The target is a LuxR C-terminal-related transcriptional regulator from Gemmatimonas sp.

Target sequence: MPYVFHDTSAMSRVTGNFMNPRDELSEILHRFRGLLRRSSSRRAIVHLLLEGCTRKQIALRLSRSQHTIDAHLKIIYREVGIGDRARLMLLATKLRDSGEL

Starting nanobody, numbered sequentially rather than by an antibody scheme: QVQLVESGGGSVQAGGSLRLSCAASGKTSSIKIMGWFRQAPGKEREGVAALNTGSGITYYADSVKGRFTVSLDNAKNTVYLQMNSLKPEDTALYYCAALSGNTRFLALDSLWNYWGQGTQVTVSA

A model of the two together, with the target as the first chain:
């Protein structure tokens, strides 16, 4: 099992360093992959977002409440560390282009 | 929704100093992190410095640590980059940027929500 670092320097210190961009991208994609692998519902939601579906359309297509869709999106946004749909779609596109979606 | 306007760029000899400013306007309460990127001709845009507007924690690229200082004037919604001991390698177009979410993934420019148009810094030998 990989060792998990808690970056307390970012929370308690005045100064930190930028991570290497390739390492950051690898980590954020790793987290996103994990969220999708653990939930077929999240995979389906992300596929439908890439098709341009609204949250209401996704709920309808998957026979789920909009609340359930929103709960999955909230988990993705929080765990991946992104703030909006455009950033989510950027990352999802990277996974799709690499064959991992 | 948020506009960022940089100023303070220019030309200076190696060893000199410049201070960049970035004024934020619009829905500035949504901004969690402000920072600076730079792009030299033919190179990828890279993170230079950043500041968490809530905690005051600052971040620097190794290449500028000890020479550059990022700071914030909350009253003016303005972030500064004090650049001392400038080198020709610091020559680049400098962009102000802002993030609306807290994250430790600060080096990925594609994740930053708002961008200024950039201000040129040229350091001659």
């Amino acid at each position: 099992m990989p060792y998990v670092f808690h970056d307390t320097s970012a929370m308690s210190r005045v100064t930190g360093n930028f991570m290497n961009p390739r390492d950051e991208l690898s980590e954020i994609l790793h987290r996103f992959r994990g969220l999708l692998r653990r939930s077929s519902s999240r995979r389906a939601i992300v596929h439908l977002l890439l098709e341009g579906c609204t949250r209401k359309q996704i709920a309808l297509r998957l026979s789920r409440s909009q609340h359930t869709i929103d709960a999955h999106l909230k988990i993705i946004y929080r765990e991946v560390g992104i703030g909006d749909r455009a950033r989510l779609m950027l990352l999802a596109t990277k996974l799709r282009d690499s064959g991992e979606l | 929704q948020v506009q960022l306007v940089e100023s303070g760029g220019g030309s200076v000899q190696a060893g000199g100093s410049l201070r960049l400013s970035c004024a934020a306007s619009g829905k500035t309460s949504s901004i969690k992190i402000m920072g600076w990127f730079r792009q030299a001709p033919g190179k990828e845009r890279e993170g230079v410095a950043a500041l968490n507007t809530g905690s005051g924690i600052t971040y620097y690229a190794d290449s500028v640590k000890g020479r550059f200082t990022v700071s914030l004037d909350n009253a003016k919604n303005t972030v500064y980059l004090q650049m001392n001991s400038l080198k020709p390698e610091d020559t680049a177009l400098y962009y102000c940027a802002a993030l609306s979410g807290n994250t430790r993934f600060l080096a990925l420019d594609s994740l930053w929500n708002y961008w200024g148009q950039g201000t040129q810094v040229t350091v001659s030998a």

All the structures and outcomes here are computed predictions, and none has been tested in the laboratory.

We begin with the starting nanobody as our baseline and the mutant A107V/L111Y, in its CDR3 loop. A107 lies against target P21 and E24 and hydrogen-bonds to E24 through its backbone, while L111 rests on target R87. The pair is predicted to be severely damaging. No reliable binding pose emerges, so we have no new contacts to inspect. Both side chains grow, which makes crowding plausible, but we cannot say which is responsible.

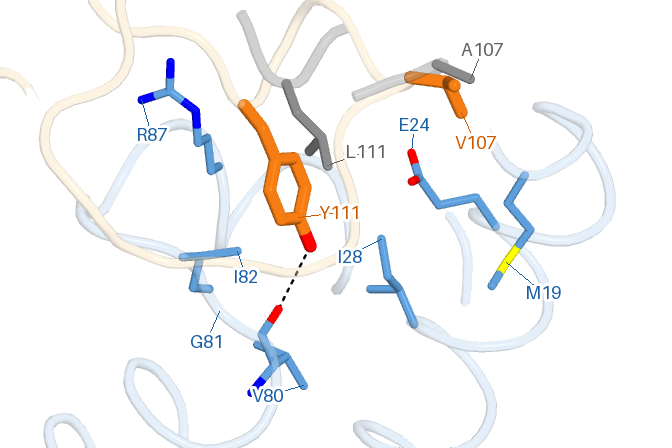
A107V/L111Y is shown with target E24, I28 and R87, with old side chains in gray, new ones in orange and target residues in blue. In every panel, a dashed line is a polar contact in that particular model; a bond that most other predictions lack is treated as absent in the text.

R104K/F105I changes the same loop. R104 sits near target R31, a like charge, and the ring of F105 lies across E24, E27, I28 and R31 on a target helix. Predicted binding is much weaker, and the nanobody's placement becomes uncertain. Lysine keeps the charge whereas isoleucine gives up a broad, flat surface, so we might suspect the lost ring, though the pair cannot establish that.

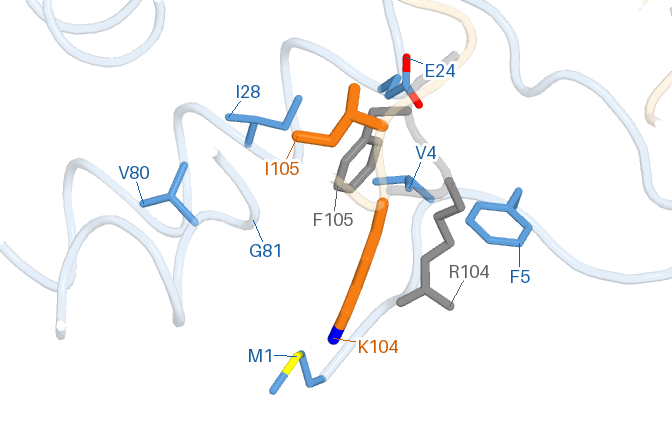
R104K/F105I is shown with target E24, I28 and V80.

F105R changes only that helix-facing phenylalanine. This mutant is far inferior by the score and has no dependable pose. Here the loss belongs to one position. Arginine probably covers the hydrophobic target I28 poorly, and it would bring another positive charge toward target R31.

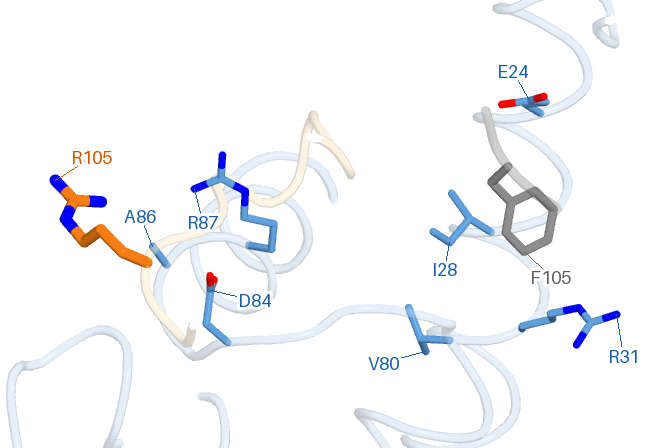
F105R is laid onto the baseline pose, with target E24, I28 and R31.

T58S/A107W pairs a CDR2 substitution with one in CDR3. T58 forms backbone-to-backbone hydrogen bonds with target V14 and G16, and A107 is the small residue beside target P21 and E24. The combination is computed to be highly unfavorable, leaving no trustworthy complex. Serine can in principle make the same backbone bonds, so the bulk of tryptophan is the likelier problem, although it is not tested alone.

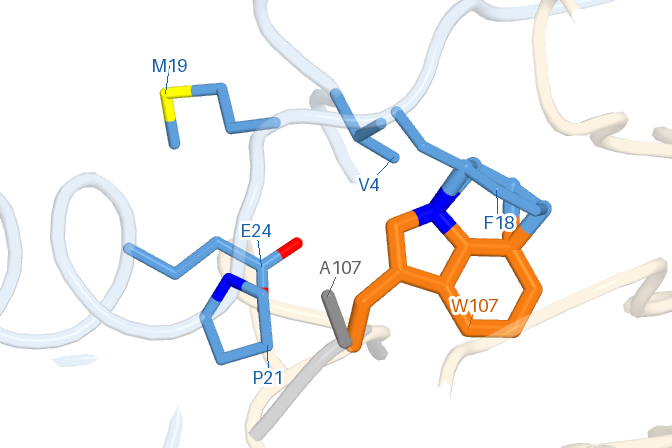
A107W is shown with target F18, P21 and E24.

Now consider L108I/N113D, both in CDR3. L108 touches target P21, E24 and L25 and bonds to E24 through its backbone, while N113 hydrogen-bonds to target D84. The mutant is predicted to impair binding, and its pose is unresolved. Isoleucine branches nearer the backbone and may fit less well, and aspartate could be repelled by target D84. Either would be a reasonable explanation.

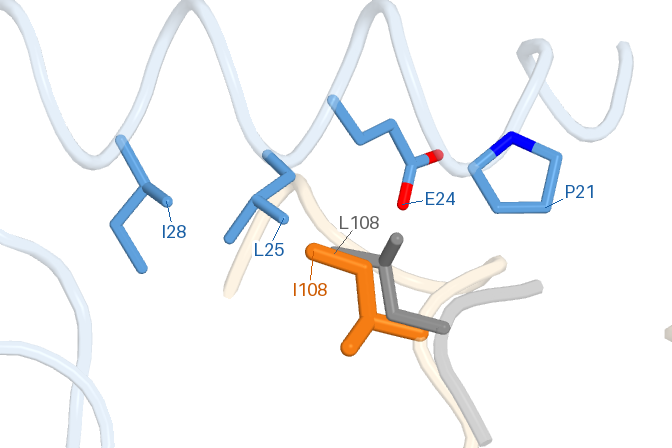
L108I is shown with target P21, E24, L25 and I28.

A107Q replaces just the alanine that meets target P21 and E24. Predicted binding is far weaker, with no credible pose. Valine, tryptophan and glutamine differ chemically, but all are larger than alanine and all appear in much poorer mutants. I infer that there is little room here.

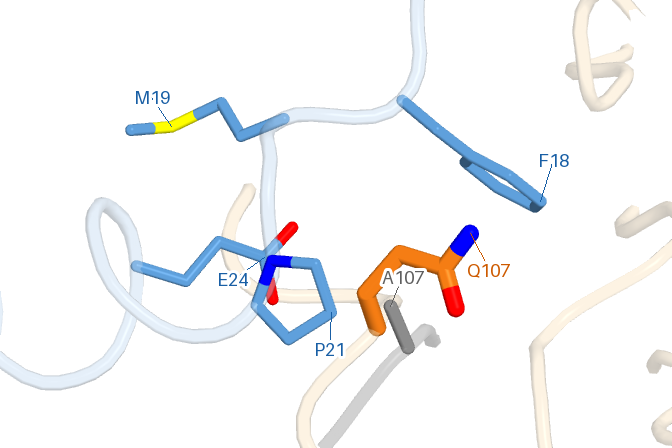
A107Q is shown with target F18, M19, P21 and E24.

In L108F/L111I, the substitutions fall on the leucine against target P21, E24 and L25 and the leucine against target R87. The result is computed to be strongly unfavorable, and the nanobody cannot be placed with confidence. Both positions remain hydrophobic, which suggests that shape matters at one or both.

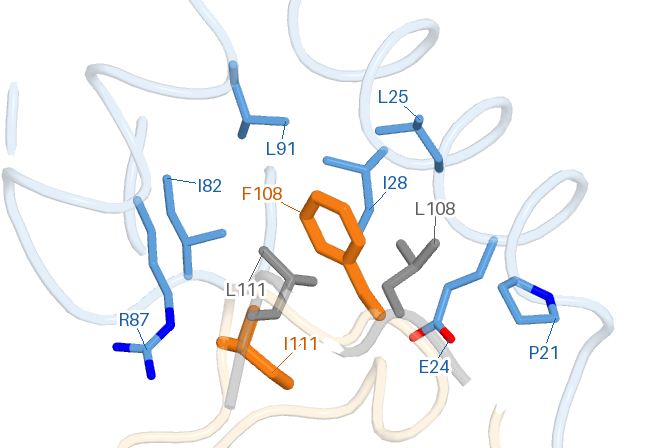
L108F/L111I is shown with target P21, L25, R87 and L91.

S55D/I57T takes us to CDR2. S55 has no consistent partner on the target, and I57 leans on V14 in a target loop. This mutant is predicted to improve binding and becomes the baseline. D55 still makes no lasting contact, and T57 only grazes target R13 and T15. A more polar surface may suit this edge of the interface, but the contacts do not explain the gain or assign it to either substitution.

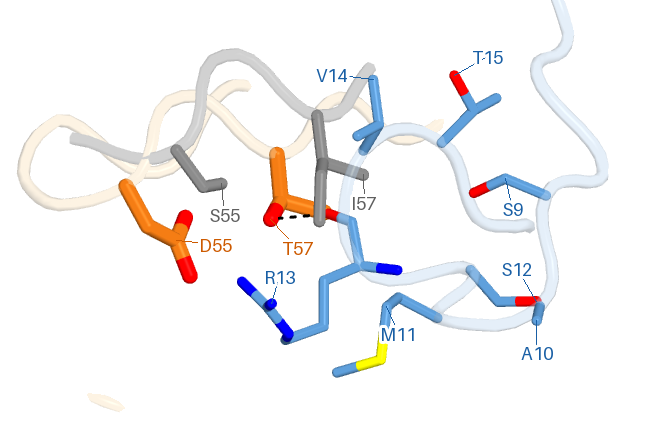
S55D/I57T is shown with target R13, V14 and T15.

On that background comes R104K/F105L. In this baseline, R104 forms a salt bridge with target E27 while staying near R31, and F105 still spans target E24, E27, I28 and R31. The mutant is greatly inferior by the score, with no well-defined pose. Keeping a positive charge and a hydrophobic side chain is apparently insufficient; arginine's reach, phenylalanine's ring or both may be needed.

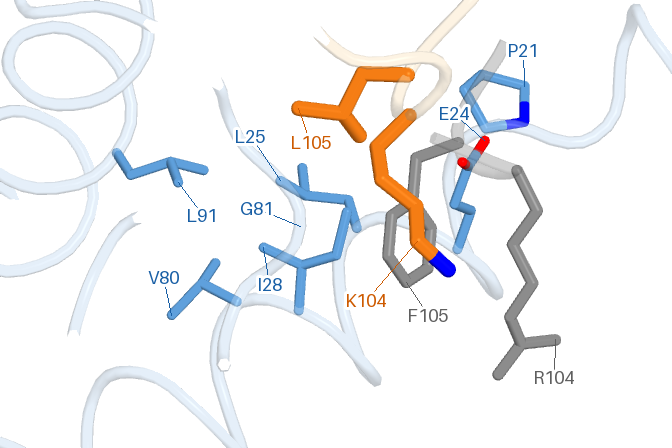
R104K/F105L is shown with target E24, L25, I28 and V80.

L106I alters a CDR3 residue whose side chain meets target F18 and whose backbone bonds to target E24. The substitution is predicted to be tolerated, with essentially no change, and the baseline keeps its leucine. Isoleucine preserves both interactions, which probably explains the even result.

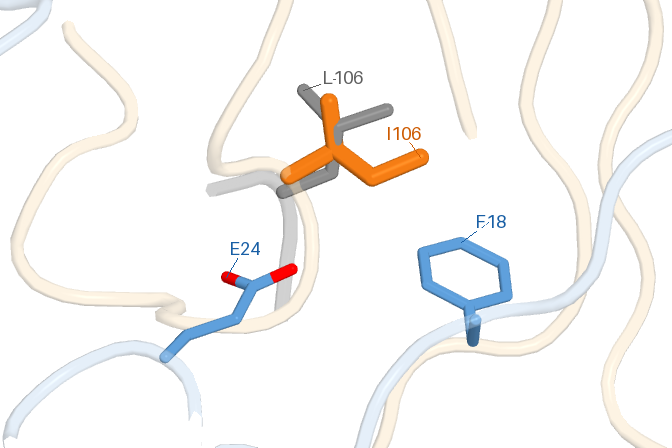
L106I is shown with target F18 and E24.

Further along CDR3, S110T adds a methyl group to a serine that only brushes target R87 and L90. Predicted binding is about the same, so the substitution is not carried forward. T110 gains a backbone hydrogen bond to target R87, while binder L111 loses the one it makes to that residue in the baseline. The two changes may simply cancel.

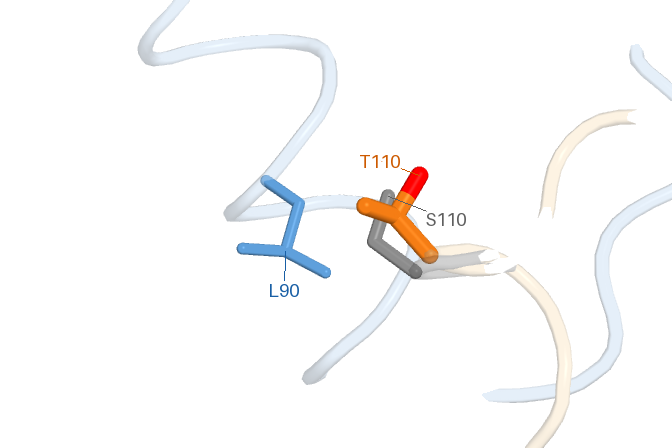
S110T is shown with target L90.

R104Y/N113W puts aromatic rings at two polar sites: the arginine paired with target E27 and the asparagine bonded to target D84. This is predicted to be very damaging, and no convincing complex forms. Tyrosine cannot make the salt bridge, and tryptophan is a bulky substitute for asparagine, so either could contribute.

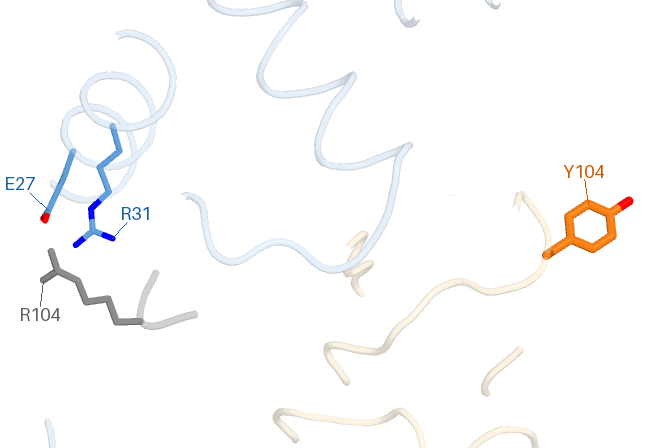
R104Y is laid onto the baseline pose, with target E27 and R31.

Next is G56P/L106T. G56, in CDR2, has no stable target contact, while L106 has its side chain on target F18 and its backbone bonded to target E24. The mutant is about level by the score, and the baseline stands. P56 lightly touches target R13 and V14, and T106 hydrogen-bonds to E24 but no longer covers F18.

Other contacts rearrange too. Binder A50 loses its contact with target F18, Y60 its backbone bond to F18, and F105 its contact with target E24. Meanwhile, binder T103 reaches target I82, and R104 bonds to the backbone of target E79 and G81. Gains on one patch seem to offset losses on another.

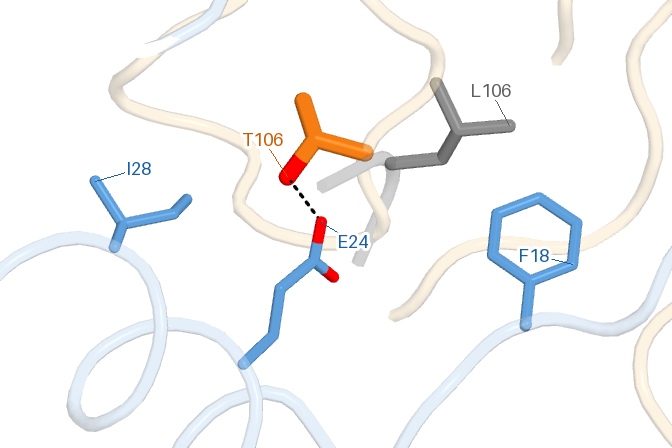
L106T is shown with target F18, E24 and I28.

F105N exchanges the ring lying on target E24, E27, I28 and R31 for a small amide. It is predicted to impair binding severely, and the pose is no longer reliable. Every replacement of F105, whether aliphatic, charged or neutral and polar, has come with a large loss, and the arginine and asparagine mutants isolate the position. The simplest inference is that this helix favors a broad aromatic face.

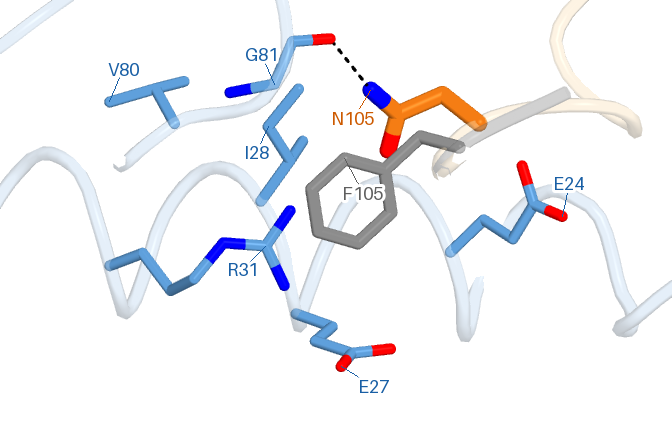
F105N is shown with target E24, E27, I28 and R31.

Y59L/T103E involves both loops. Y59, in CDR2, lies over G16 in a target strand, and T103, in CDR3, lies against G81 in a target loop. The pair is computed to be very unfavorable, with no pose secure enough to interpret. Glycines allow close approach to the target's backbone, so losing a flat ring or adding a long, charged side chain might spoil the fit.

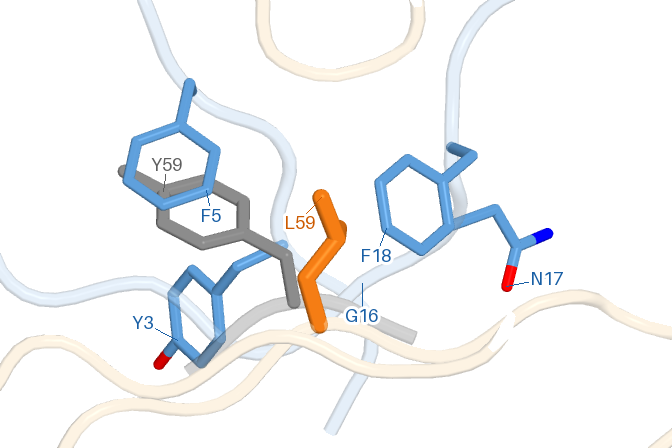
Y59L is shown with target G16, N17 and F18.

S110Y returns to the serine at the fringe of target R87 and L90. It is predicted to be advantageous and joins the baseline. Y110 lies against target L90 and K94 and makes a backbone hydrogen bond to R87. Binder L111 loses its own bond to R87, and A107 stops packing against target E24. Threonine made the same exchange of bonds without benefit, so the gain probably comes from the ring reaching the target's leucine and the long side chain of its lysine.

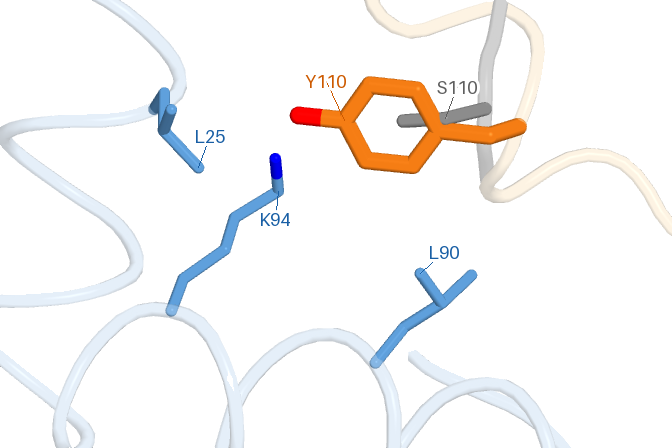
S110Y is shown with target L25, L90 and K94.

G101V/L106I combines a CDR3 glycine that has no regular target contact with the leucine beside target F18 and E24. Predicted binding is much stronger, and both substitutions enter the baseline. V101 now meets target I82, while I106 retains the leucine's interactions. Elsewhere, binder A107 trades packing against target P21 for E24, Y110 loses its backbone bond to target R87, and L111 loses contact with target L91.

Since L106I alone was neutral on an earlier baseline, the new hydrophobic contact from V101 is the likelier source of the gain. Valine may also stiffen the loop, though we never see it tested alone.

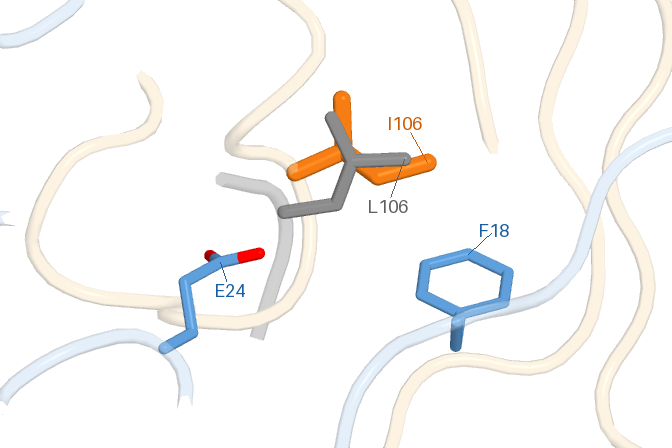
L106I is shown with target F18 and E24.

Y59D/Y110W replaces two tyrosines, the first now resting on target G16 and F18, the second on target L90 and K94. This mutant is far inferior by the score, and the baseline is retained. The pose shifts. D59 contacts target N17 and hydrogen-bonds to the backbone of N17 and F18, while W110 touches target L25, L90, L91 and K94 and makes a backbone bond to R87. Binder V101 gains target G83, but Y60 loses its backbone bond to target G16.

New contacts, then, need not mean a better prediction. Losing the Y59 ring and disturbing the backbone pairing may outweigh them, or the larger tryptophan may displace the nanobody.

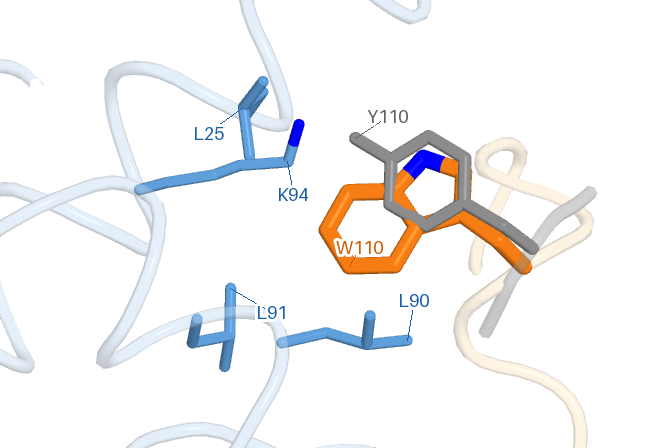
Y110W is shown with target L25, L90, L91 and K94.

The best design overall is therefore S55D/I57T/G101V/L106I/S110Y. It is far superior to the starting nanobody by the score, and its interface is predicted with confidence.

Final sequence: QVQLVESGGGSVQAGGSLRLSCAASGKTSSIKIMGWFRQAPGKEREGVAALNTGDGTTYYADSVKGRFTVSLDNAKNTVYLQMNSLKPEDTALYYCAALSVNTRFIALDYLWNYWGQGTQVTVSA

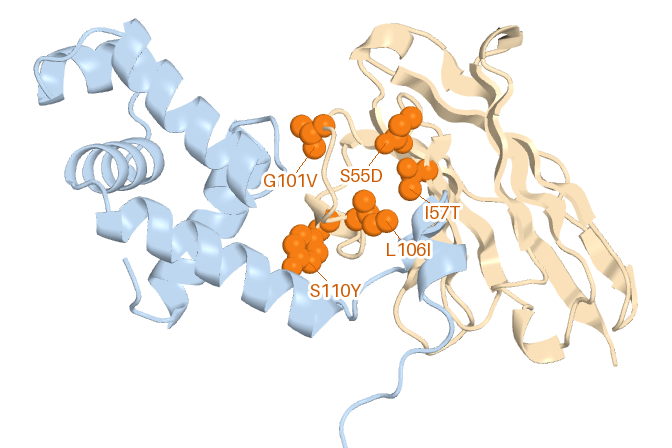
The whole final complex is shown with the target in pale blue, the binder in pale orange and the side chains that differ from the start as orange spheres.

So what does this target want from a binder? The predictions favor a closely fitted CDR3, with phenylalanine at 105 against the target helix bearing I28, a small alanine at 107, and the backbone of 106 through 108 bonded to target E24. Position 106 is more forgiving, accepting leucine, isoleucine and, alongside G56P, threonine. They also favor keeping binder T103, R104 by target E27, the leucines at 108 and 111, and N113 by target D84, although those positions were changed only in pairs.

Around CDR2, the favored arrangement pairs the backbone of binder T58 and Y60 with the target's, with Y59 over target G16 and F18, and aspartate and threonine together at 55 and 57. Further predicted gains appear where the binder had made little contact: tyrosine at 110 against target L90 and K94, and probably valine at 101 against target I82. The predictions argue against removing the ring at 105, enlarging 107, or assuming that a chemically similar side chain will fit the core. With less certainty, they also discourage replacing Y59 or placing an acidic residue beside target D84.